Q: What is the target?

A: It is YnaD, a putative N-acetyltransferase from Cyanobacteriota.

Q: Here is the target sequence: MWIETQRLVLRDFQRKDLPALARILANPEVMKFSPTGILSAAQTQAKIEQFMISYQAVGFGKWAVMLRSNHTLIGYCGIAIETIDGQEQPELGYRLDPTIWGQGLATEAAGAALDDGFHRCQLPYLLGLVERANTASVRVLQKLGMSYVKETLFYGLQMDLYRLNR

And here is the starting design, a 73-residue minibinder: SDEEEVELMYILYEKVVELLKEAREKGMKEEARRFYAEMVRYWNEFMRSDDDDAIYVILKMMEIIDDESKELE

Structure prediction before any mutation:
């Protein structure tokens, strides 16, 4: 996978991405709204493997997000199959390095992943899960045109569920 | 150590990829979907585990892989 935007590349994760992603996912500010909290290197490898196995199983997953300007990995963004309300459904999600927050890069990455999900993958809809207190991510989902549906439980956390139909 | 766990997780990943490929080649799409969903659940459990619980989660993942191998025989 190779998706280019104005400032980003979205590509398949590789095993060699572990040191860069592990640094990002060990950061408490990044993981503030995560059901797991911060991740160890082994747990980060498990997350990378989850992304890579999704590519094999369903043809999409969460992608490595790279800055075009300096080729730095700044996090992940994409679509994964998640169990939501007892059903396997496509969920759009991302986590990015705090050093790049406030520059519209989350919306740029998620917009590219959303476009790929609807056009290449032909998904009929996408969901987004966000804690209500995570106002920055709520704004990203709203900018993508997603609409609030309801509250739901996801791994024991109360989440707001957003949706956009193709 | 973390390095040993990273390598073990990679070995488990390779086994999962092989079994998913085998299930797809045999036309067992529902079984592949079920196996994938179950492995994702335990990957998430591993990400939630502390050091004391991590071993038990890994053993569960190995058990699921063994069971899937038998399903495809």
């Amino acid at each position: 996978m190779w998706i280019e935007t104005q400032r980003l590349v979205l590509r398949d994760f590789q095993r060699k991405d572990l040191p860069a992603l592990a640094r990002i996912l060990a950061n408490p500010e990044v993981m503030k709204f995560s059901p797991t909290g911060i991740l160890s290197a082994a747990q980060t490898q498990a997350k990378i493997e989850q992304f890579m196995i999704s590519y094999q199983a369903v043809g999409f997953g969460k992608w490595a997000v790279m800055l075009r300007s300096n080729h730095t990995l700044i996090g992940y963004c994409g679509i994964a199959i998640e169990t939501i309300d007892g059903q396997e459904q496509p969920e759009l999600g991302y986590r990015l390095d705090p050093t790049i927050w406030g520059q519209g890069l989350a919306t740029e990455a998620a917009g590219a992943a959303l476009d790929d999900g609807f056009h290449r993958c032909q998904l009929p809809y996408l969901l987004g899960l966000v804690e209500r207190a995570n106002t920055a991510s709520v704004r990203v989902l709203q900018k993508l045109g997603m609409s609030y549906v309801k509250e739901t439980l996801f791994y024991g956390l109360q989440m707001d569920l957003y949706r956009l139909n193709r | 150590s973390d390095e040993e766990e990273v390598e073990l997780m990679y070995i488990l990943y390779e086994k999962v990829v092989e079994l998913l490929k085998e299930a797809r080649e045999k036309g067992m799409k529902e079984e592949a979907r079920r196996f994938y969903a179950e492995m994702v659940r335990y990957w998430n459990e591993f990400m939630r585990s502390d050091d004391d619980d991590a071993i038990y989660v890994i053993l569960k993942m190995m058990e699921i892989i063994d069971d899937e191998s038998k399903e495809l025989e």

Where is the binding site?

A: Binder helices 1 and 2 lie against a helical stretch of the target from Ala42 to Val58, with target Arg15, Glu88 and Tyr155 also within reach. All structures and binding effects discussed here are inferred by computation, not observed. Each variant is built on the best design so far, the template, and compared with it.

Q: Binder Val16, in helix 1, rests against target Ile53. Would the V16R variant outcompete the template for the target?

A: No, it is predicted to lose by a wide margin. No reliable bound pose emerges, probably because a long, charged arginine suits this small hydrophobic contact poorly.

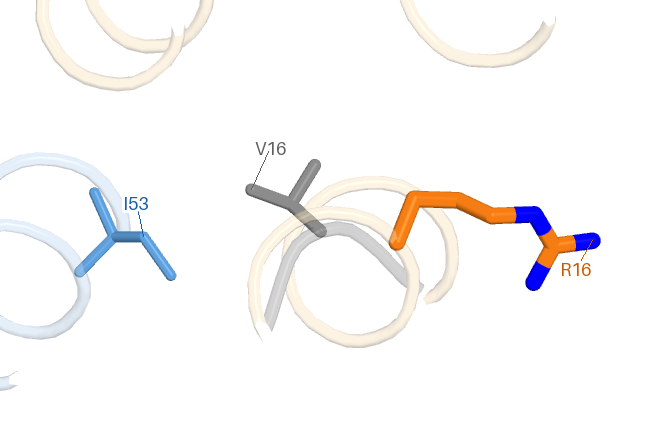
V16R overlaid on the template's pose, with the old side chain gray, the new one orange and target Ile53 blue. The close-ups each come from a single predicted structure, whose polar contacts are dashed; the description keeps to bonds found in a majority of the models.

Q: Binder Trp43, in helix 2, touches target Ala46, Glu49 and Ile53 and hydrogen-bonds to that glutamate. Does W43D make the association less stable?

A: Yes, the modelled association is less stable. The aspartate touches only target Gln50, and contacts shift elsewhere, with binder Glu7 losing its salt bridge to target Arg15. A small acid presumably cannot cover the surface that the indole ring does.

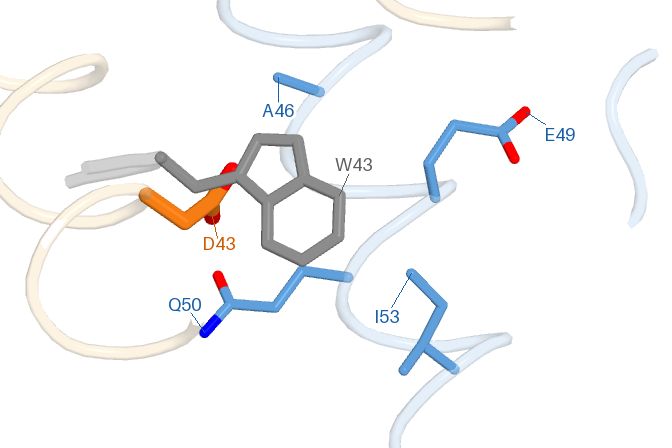
W43D with target Ala46, Glu49, Gln50 and Ile53.

Q: Binder Tyr36, in helix 2, lies against target Ile53 and Ala57. Does Y36R improve affinity?

A: No, predicted affinity drops sharply, and the binder's placement becomes uncertain. This nonpolar patch likely prefers an aromatic ring to a flexible, charged side chain.

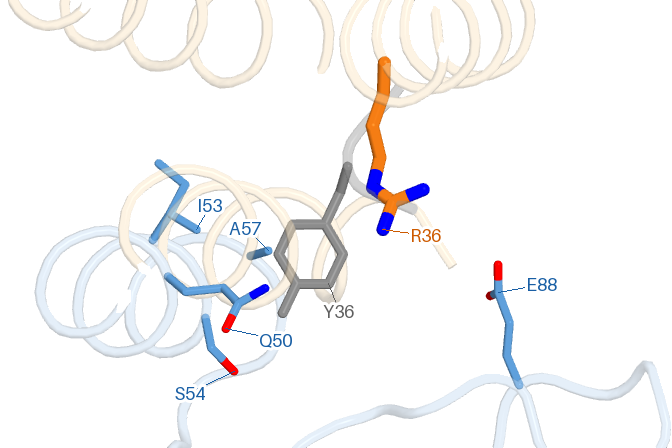
Y36R overlaid on the template's pose, with target Gln50, Ile53, Ser54, Ala57 and Glu88.

Q: Binder Leu20, in helix 1, just grazes target Ile53. Is L20F a gain, a loss or neutral for binding?

A: A predicted loss. There is no dependable pose to explain it, though a rigid ring may be too bulky here.

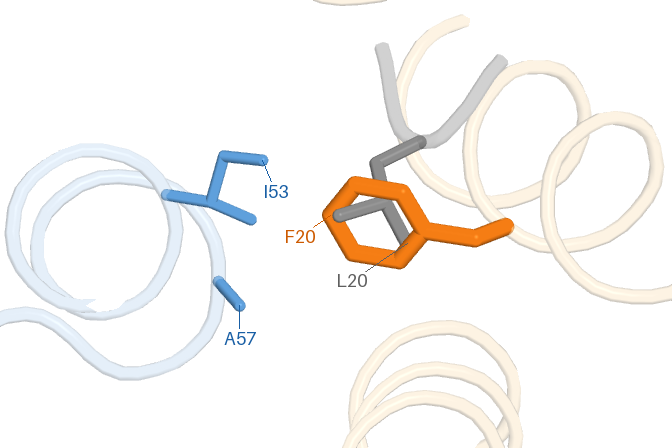
L20F with target Ile53 and Ala57.

Q: Binder Tyr13, in helix 1, contacts target Glu49, Met52 and Ile53. Would ordering Y13F give me a better binder?

A: No, a worse one is expected. Phenylalanine keeps those neighbors and adds target Arg15, so the contacts do not explain the decline. Perhaps a ring without its hydroxyl is less suited to the charged surroundings.

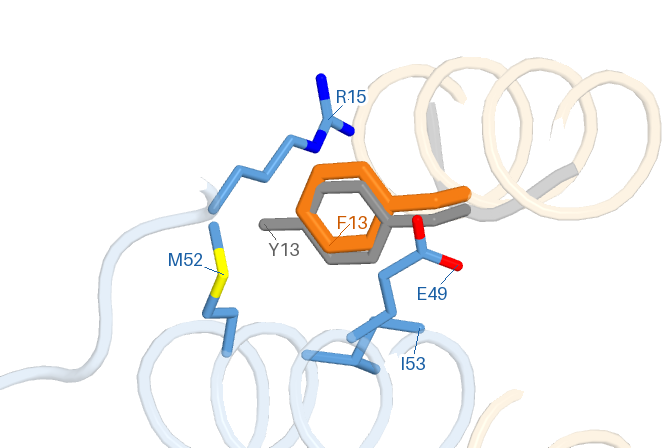
Y13F with target Arg15, Glu49, Met52 and Ile53.

Q: Y13A removes that same tyrosine's ring altogether. Would this variant outcompete the template?

A: Yes, it is predicted to, and it becomes the template. Alanine still touches target Glu49 and Ile53. Binder Leu20 now reaches target Ala57, and binder Tyr36 adds target Val58 and Ile81, while binder Val6 loses some packing and Glu7 its salt bridge. Removing the ring, which phenylalanine retains, may let the helices settle differently against the target.

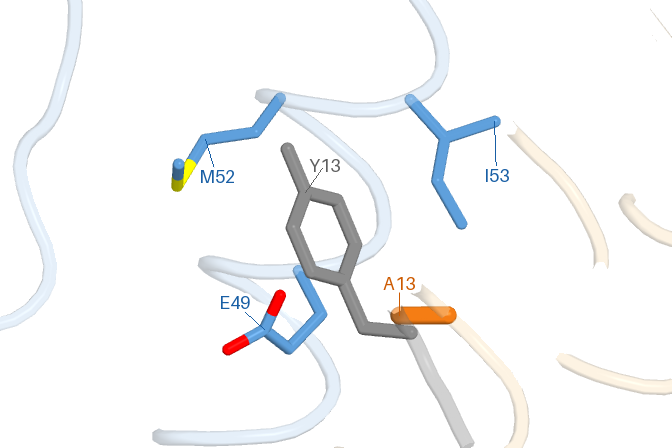
Y13A with target Glu49, Met52 and Ile53.

Q: Binder Leu20 now meets target Ala57, and binder Arg48, in helix 2, leans on target Tyr155 and hydrogen-bonds to its backbone. Does L20Y with R48N destabilize the association?

A: Yes, the computed association is much less stable, with no trustworthy pose. Tyrosine may crowd its site and asparagine may fall short of the target loop, but their effects cannot be separated.

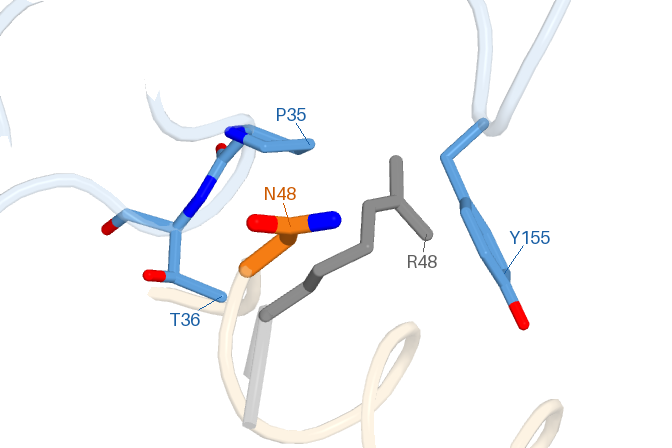
R48N with target Pro35, Thr36 and Tyr155.

Q: Binder Met9, in helix 1, touches target Ala46. Binder Asn44, in helix 2, hydrogen-bonds to target Gln50, Glu82 and Tyr155. Does M9R with N44A improve affinity?

A: No, predicted affinity falls steeply, and no clear binding arrangement remains. Alanine cannot make those side-chain hydrogen bonds, and arginine brings charge to a nonpolar contact. Either could be responsible.

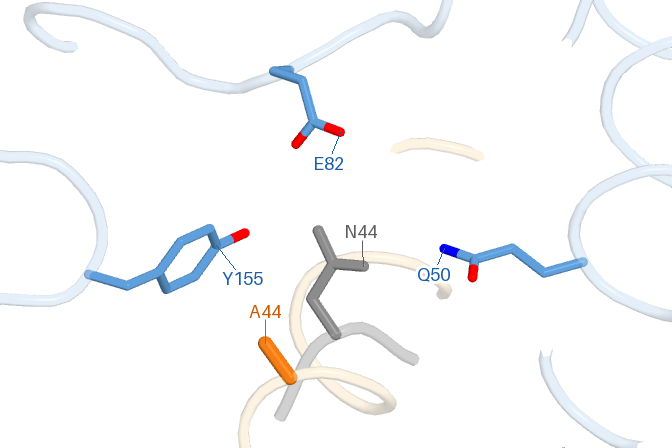
N44A with target Gln50, Glu82 and Tyr155.

Q: How would you label M9R alone, at that contact with target Ala46: gain, loss or neutral?

A: A large predicted loss, again without a reliable pose. Arginine seems poorly accommodated beside the target's alanine. Since this replacement is damaging by itself, the cost of N44A remains unknown.

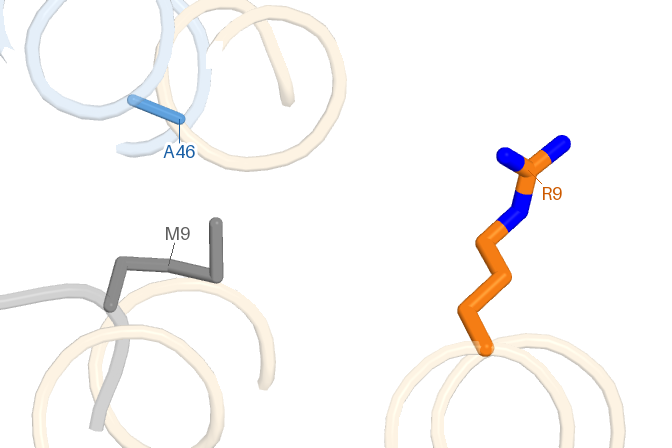
M9R overlaid on the template's pose, with target Ala46.

Q: Binder Glu5, in helix 1, brushes target Ala42, and binder Phe46, in helix 2, sits against target Gln43 and Ala46. Would ordering E5P with F46N get me a better binder?

A: No, the prediction is a far worse binder with no settled placement. Proline may disturb the helix, and asparagine gives up a broad nonpolar face, but neither change is isolated.

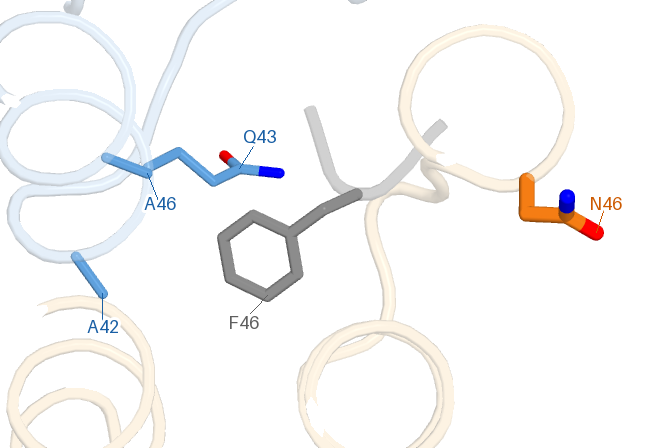
F46N overlaid on the template's pose, with target Ala42, Gln43 and Ala46.

Q: Binder Glu14, in helix 1, scarcely reaches target Arg15, while binder Arg48 holds target Tyr155. Would a variant with E14L and R48S outcompete the template?

A: No, it is expected to lose. The leucine has no consistent target contact, and the serine only skims target Thr36 and Gln43. Binder Tyr36, Arg41 and Asn44 also lose contacts with target Ile81, Thr83 and Glu82, respectively. Losing arginine's reach or glutamate's charge could each contribute.

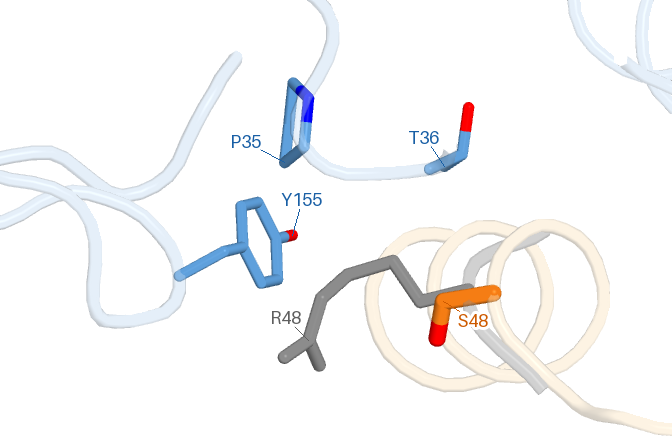
R48S with target Pro35, Thr36 and Tyr155.

Q: E14T changes the same glutamate near target Arg15, and F46W enlarges the ring against target Gln43 and Ala46. Is the association less stable with both?

A: Yes, far less stable in the prediction. Both new residues keep the old neighbors, and binder Trp43 gains packing against target Glu49. However, binder Val17 loses target Ile53, and binder Arg24 loses target Ala57. The larger ring might shift the binder, though threonine, which favors helices less than glutamate, may share the blame.

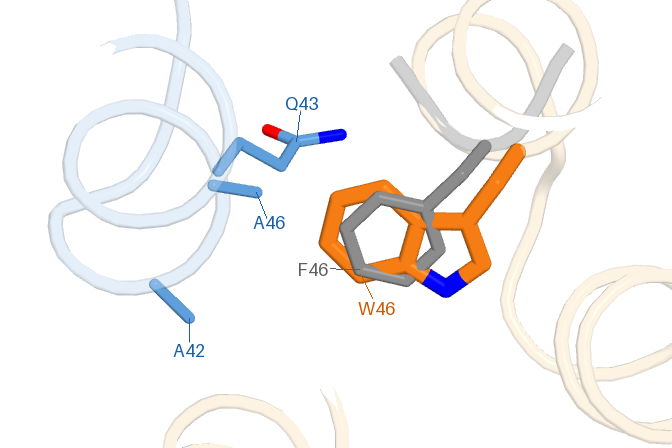
F46W with target Ala42, Gln43 and Ala46.

Q: Does affinity improve with F46H, at that same ring, plus R48M, at the contact with target Tyr155?

A: No, computed affinity drops greatly, and the pose is unresolved. Histidine is more polar than phenylalanine, and methionine's side chain cannot donate arginine's hydrogen bond. Either or both may matter.

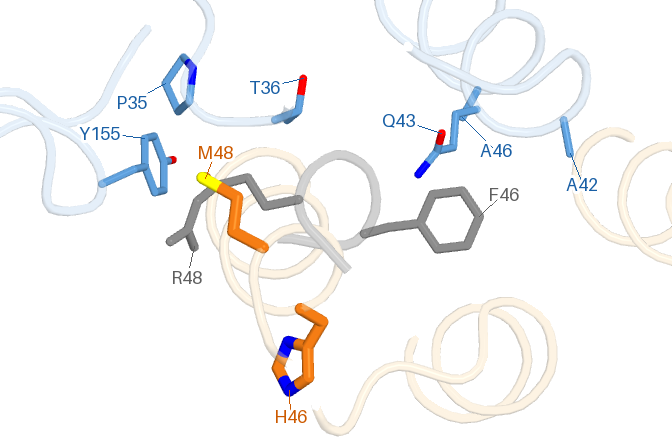
R48M and F46H with target Pro35, Thr36, Ala42, Gln43, Ala46 and Tyr155.

Q: Binder Val17, in helix 1, nestles against target Ile53 and Gln56. Is V17T a gain, a loss or neutral?

A: A loss in modelled binding. Threonine only grazes those residues, while binder Ala13 loses target Ile53 and binder Tyr36 loses target Ile81. Threonine has nearly valine's shape, which suggests that nonpolar character matters here.

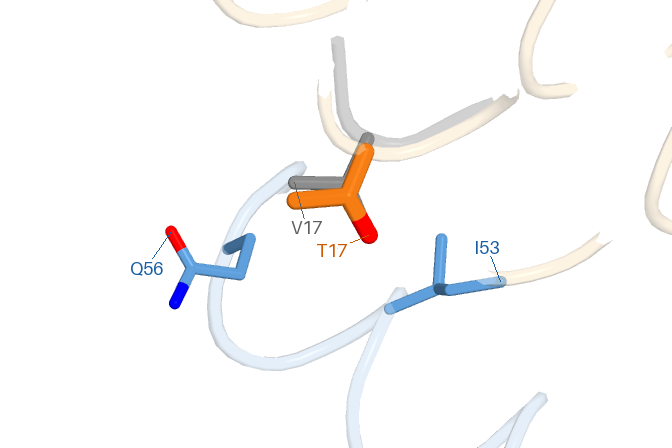
V17T with target Ile53 and Gln56.

Q: Binder Tyr36 now contacts target Ile53, Ser54, Ala57, Val58 and Ile81, hydrogen-bonding to the serine. Would ordering Y36F, together with F46H beside target Gln43 and Ala46, give me a better binder?

A: No, a much worse one is predicted, with no convincing pose. Phenylalanine lacks the hydroxyl for that hydrogen bond, but F46H also appears in an earlier large loss, so the hydroxyl's importance is unsettled.

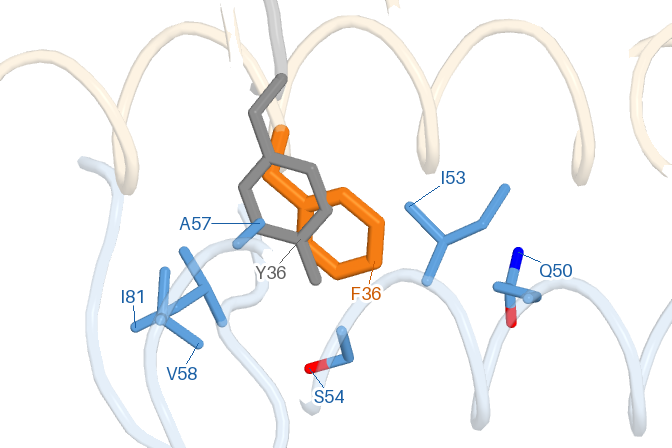
Y36F with target Gln50, Ile53, Ser54, Ala57, Val58 and Ile81.

Q: Binder Met47, in helix 2, touches target Gln43, Ala46 and Lys47, with a backbone hydrogen bond to the glutamine. Binder Ile55, in helix 3, has no persistent target contact. Would M47I with I55L outcompete the template?

A: Yes, the prediction favors this variant, and both replacements join the template. Binder Ile47 keeps the backbone bond and packs against target Leu39, Ala46 and Lys47, while binder Leu55 still lacks a steady contact. Binder Arg48 gains target Thr36, though binder Met9 loses target Ala46 and binder Arg24 loses target Ala57. Branched isoleucine may fit better, but an effect of leucine on the binder's own fold is also possible.

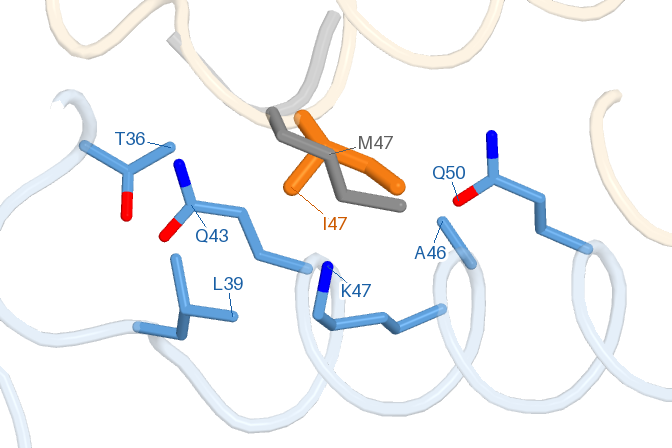
M47I with target Thr36, Leu39, Gln43, Ala46, Lys47 and Gln50.

Q: Binder Leu20 rests on target Ala57, and binder Arg33, in helix 2, forms a salt bridge with target Glu88. Does L20Y with R33K make the association less stable?

A: Yes, predicted stability falls a long way, leaving no credible pose. Lysine keeps the charge, and every variant with a ring at binder position 20 fares poorly, so tyrosine is the likelier cause, although it is never tried alone.

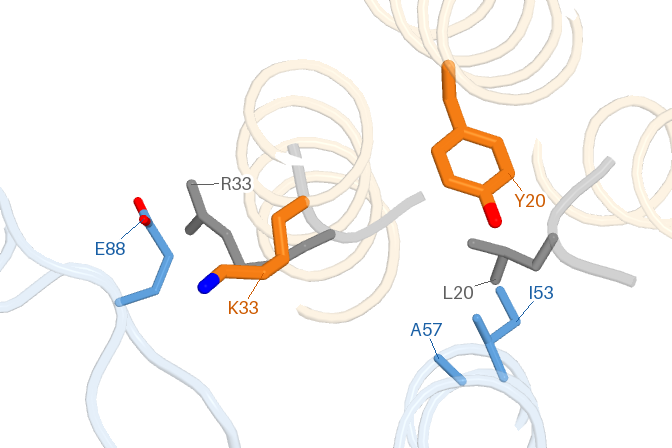
L20Y and R33K overlaid on the template's pose, with target Ile53, Ala57 and Glu88.

Q: Binder Asn44 hydrogen-bonds to target Gln50, Glu82 and Tyr155. Does N44Q raise affinity?

A: No, expected affinity drops. Glutamine still lies against target Tyr155 but makes none of those bonds. Its extra methylene probably carries the amide out of position.

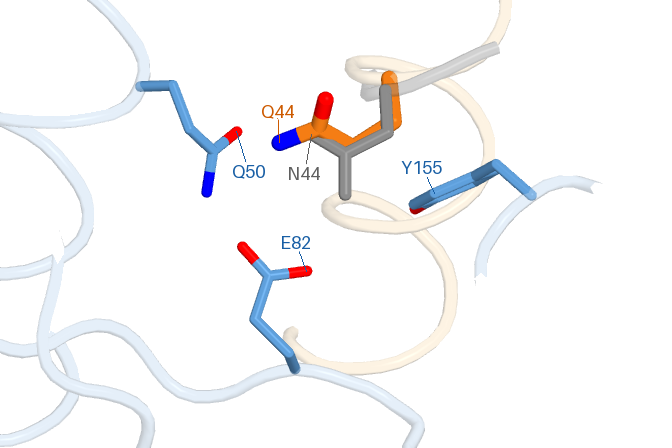
N44Q with target Gln50, Glu82 and Tyr155.

Q: Binder Arg24, in helix 1, hydrogen-bonds to the backbone of target Gln56. Binder Val40, in helix 2, lightly touches target Gln50, Ile81 and Glu82. Is R24K with V40L a gain, a loss or neutral?

A: A predicted gain, and both replacements are kept. Lysine bonds to the backbones of target Gln56 and Ala57, and leucine packs against target Gln50 and Ile81, although binder Asn44 loses its bond to target Glu82. Leucine may fill a gap while lysine suits the carbonyls near the target helix's end, but neither can take sole credit.

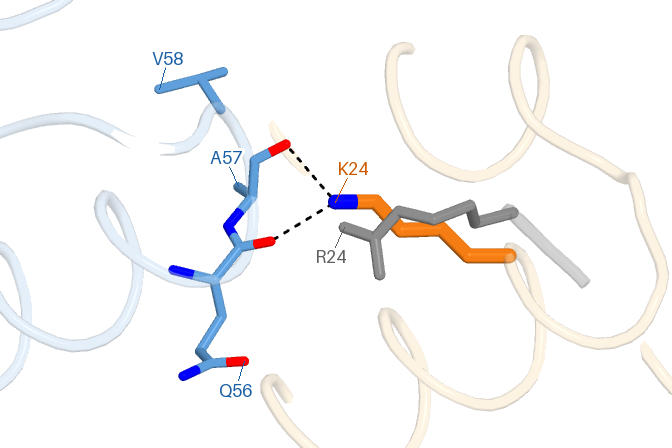
R24K with target Gln56, Ala57 and Val58.

Q: Which design is best overall?

A: The one carrying Y13A, R24K, V40L, M47I and I55L. It is predicted to bind far better than the starting design, and its interface is modelled with confidence. Its sequence is: SDEEEVELMYILAEKVVELLKEAKEKGMKEEARRFYAEMLRYWNEFIRSDDDDALYVILKMMEIIDDESKELE

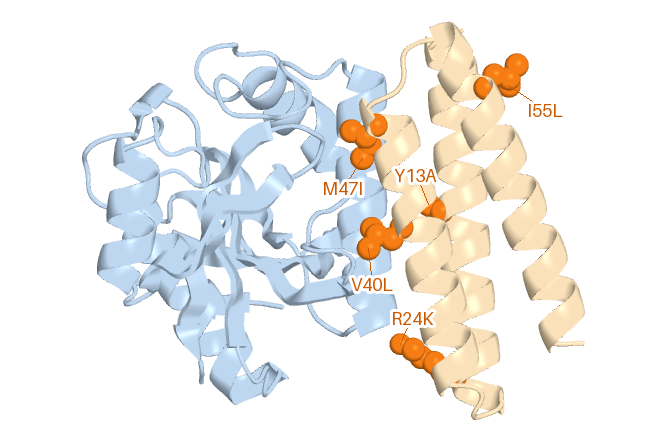
The whole final complex, with the target pale blue, the binder pale orange and side chains that differ from the start as orange spheres.

Q: What does this target want from a binder?

A: The predictions favor closely fitted nonpolar side chains along the target helix, especially around its Ala46, Ile53 and Ala57. On binder helix 1, that means a small Ala13 and aliphatic Val16, Val17 and Leu20. On binder helix 2, it means aromatic Tyr36 and Trp43, along with Leu40, Phe46 and Ile47, whose support comes only from paired replacements.

Polar contacts appear to depend on reach. Binder Asn44 is preferred over glutamine for bonding to target Gln50. With less certainty, binder Lys24 suits the backbone of target Gln56 and Ala57, and binder Arg48 suits target Thr36 and Tyr155.

In the binder, the predictions argue against arginine at 9, 16 or 36, aspartate at 43, threonine at 17 and aromatic rings at 20. They also advise caution at 46 and 48, where every variant carrying a replacement fares worse.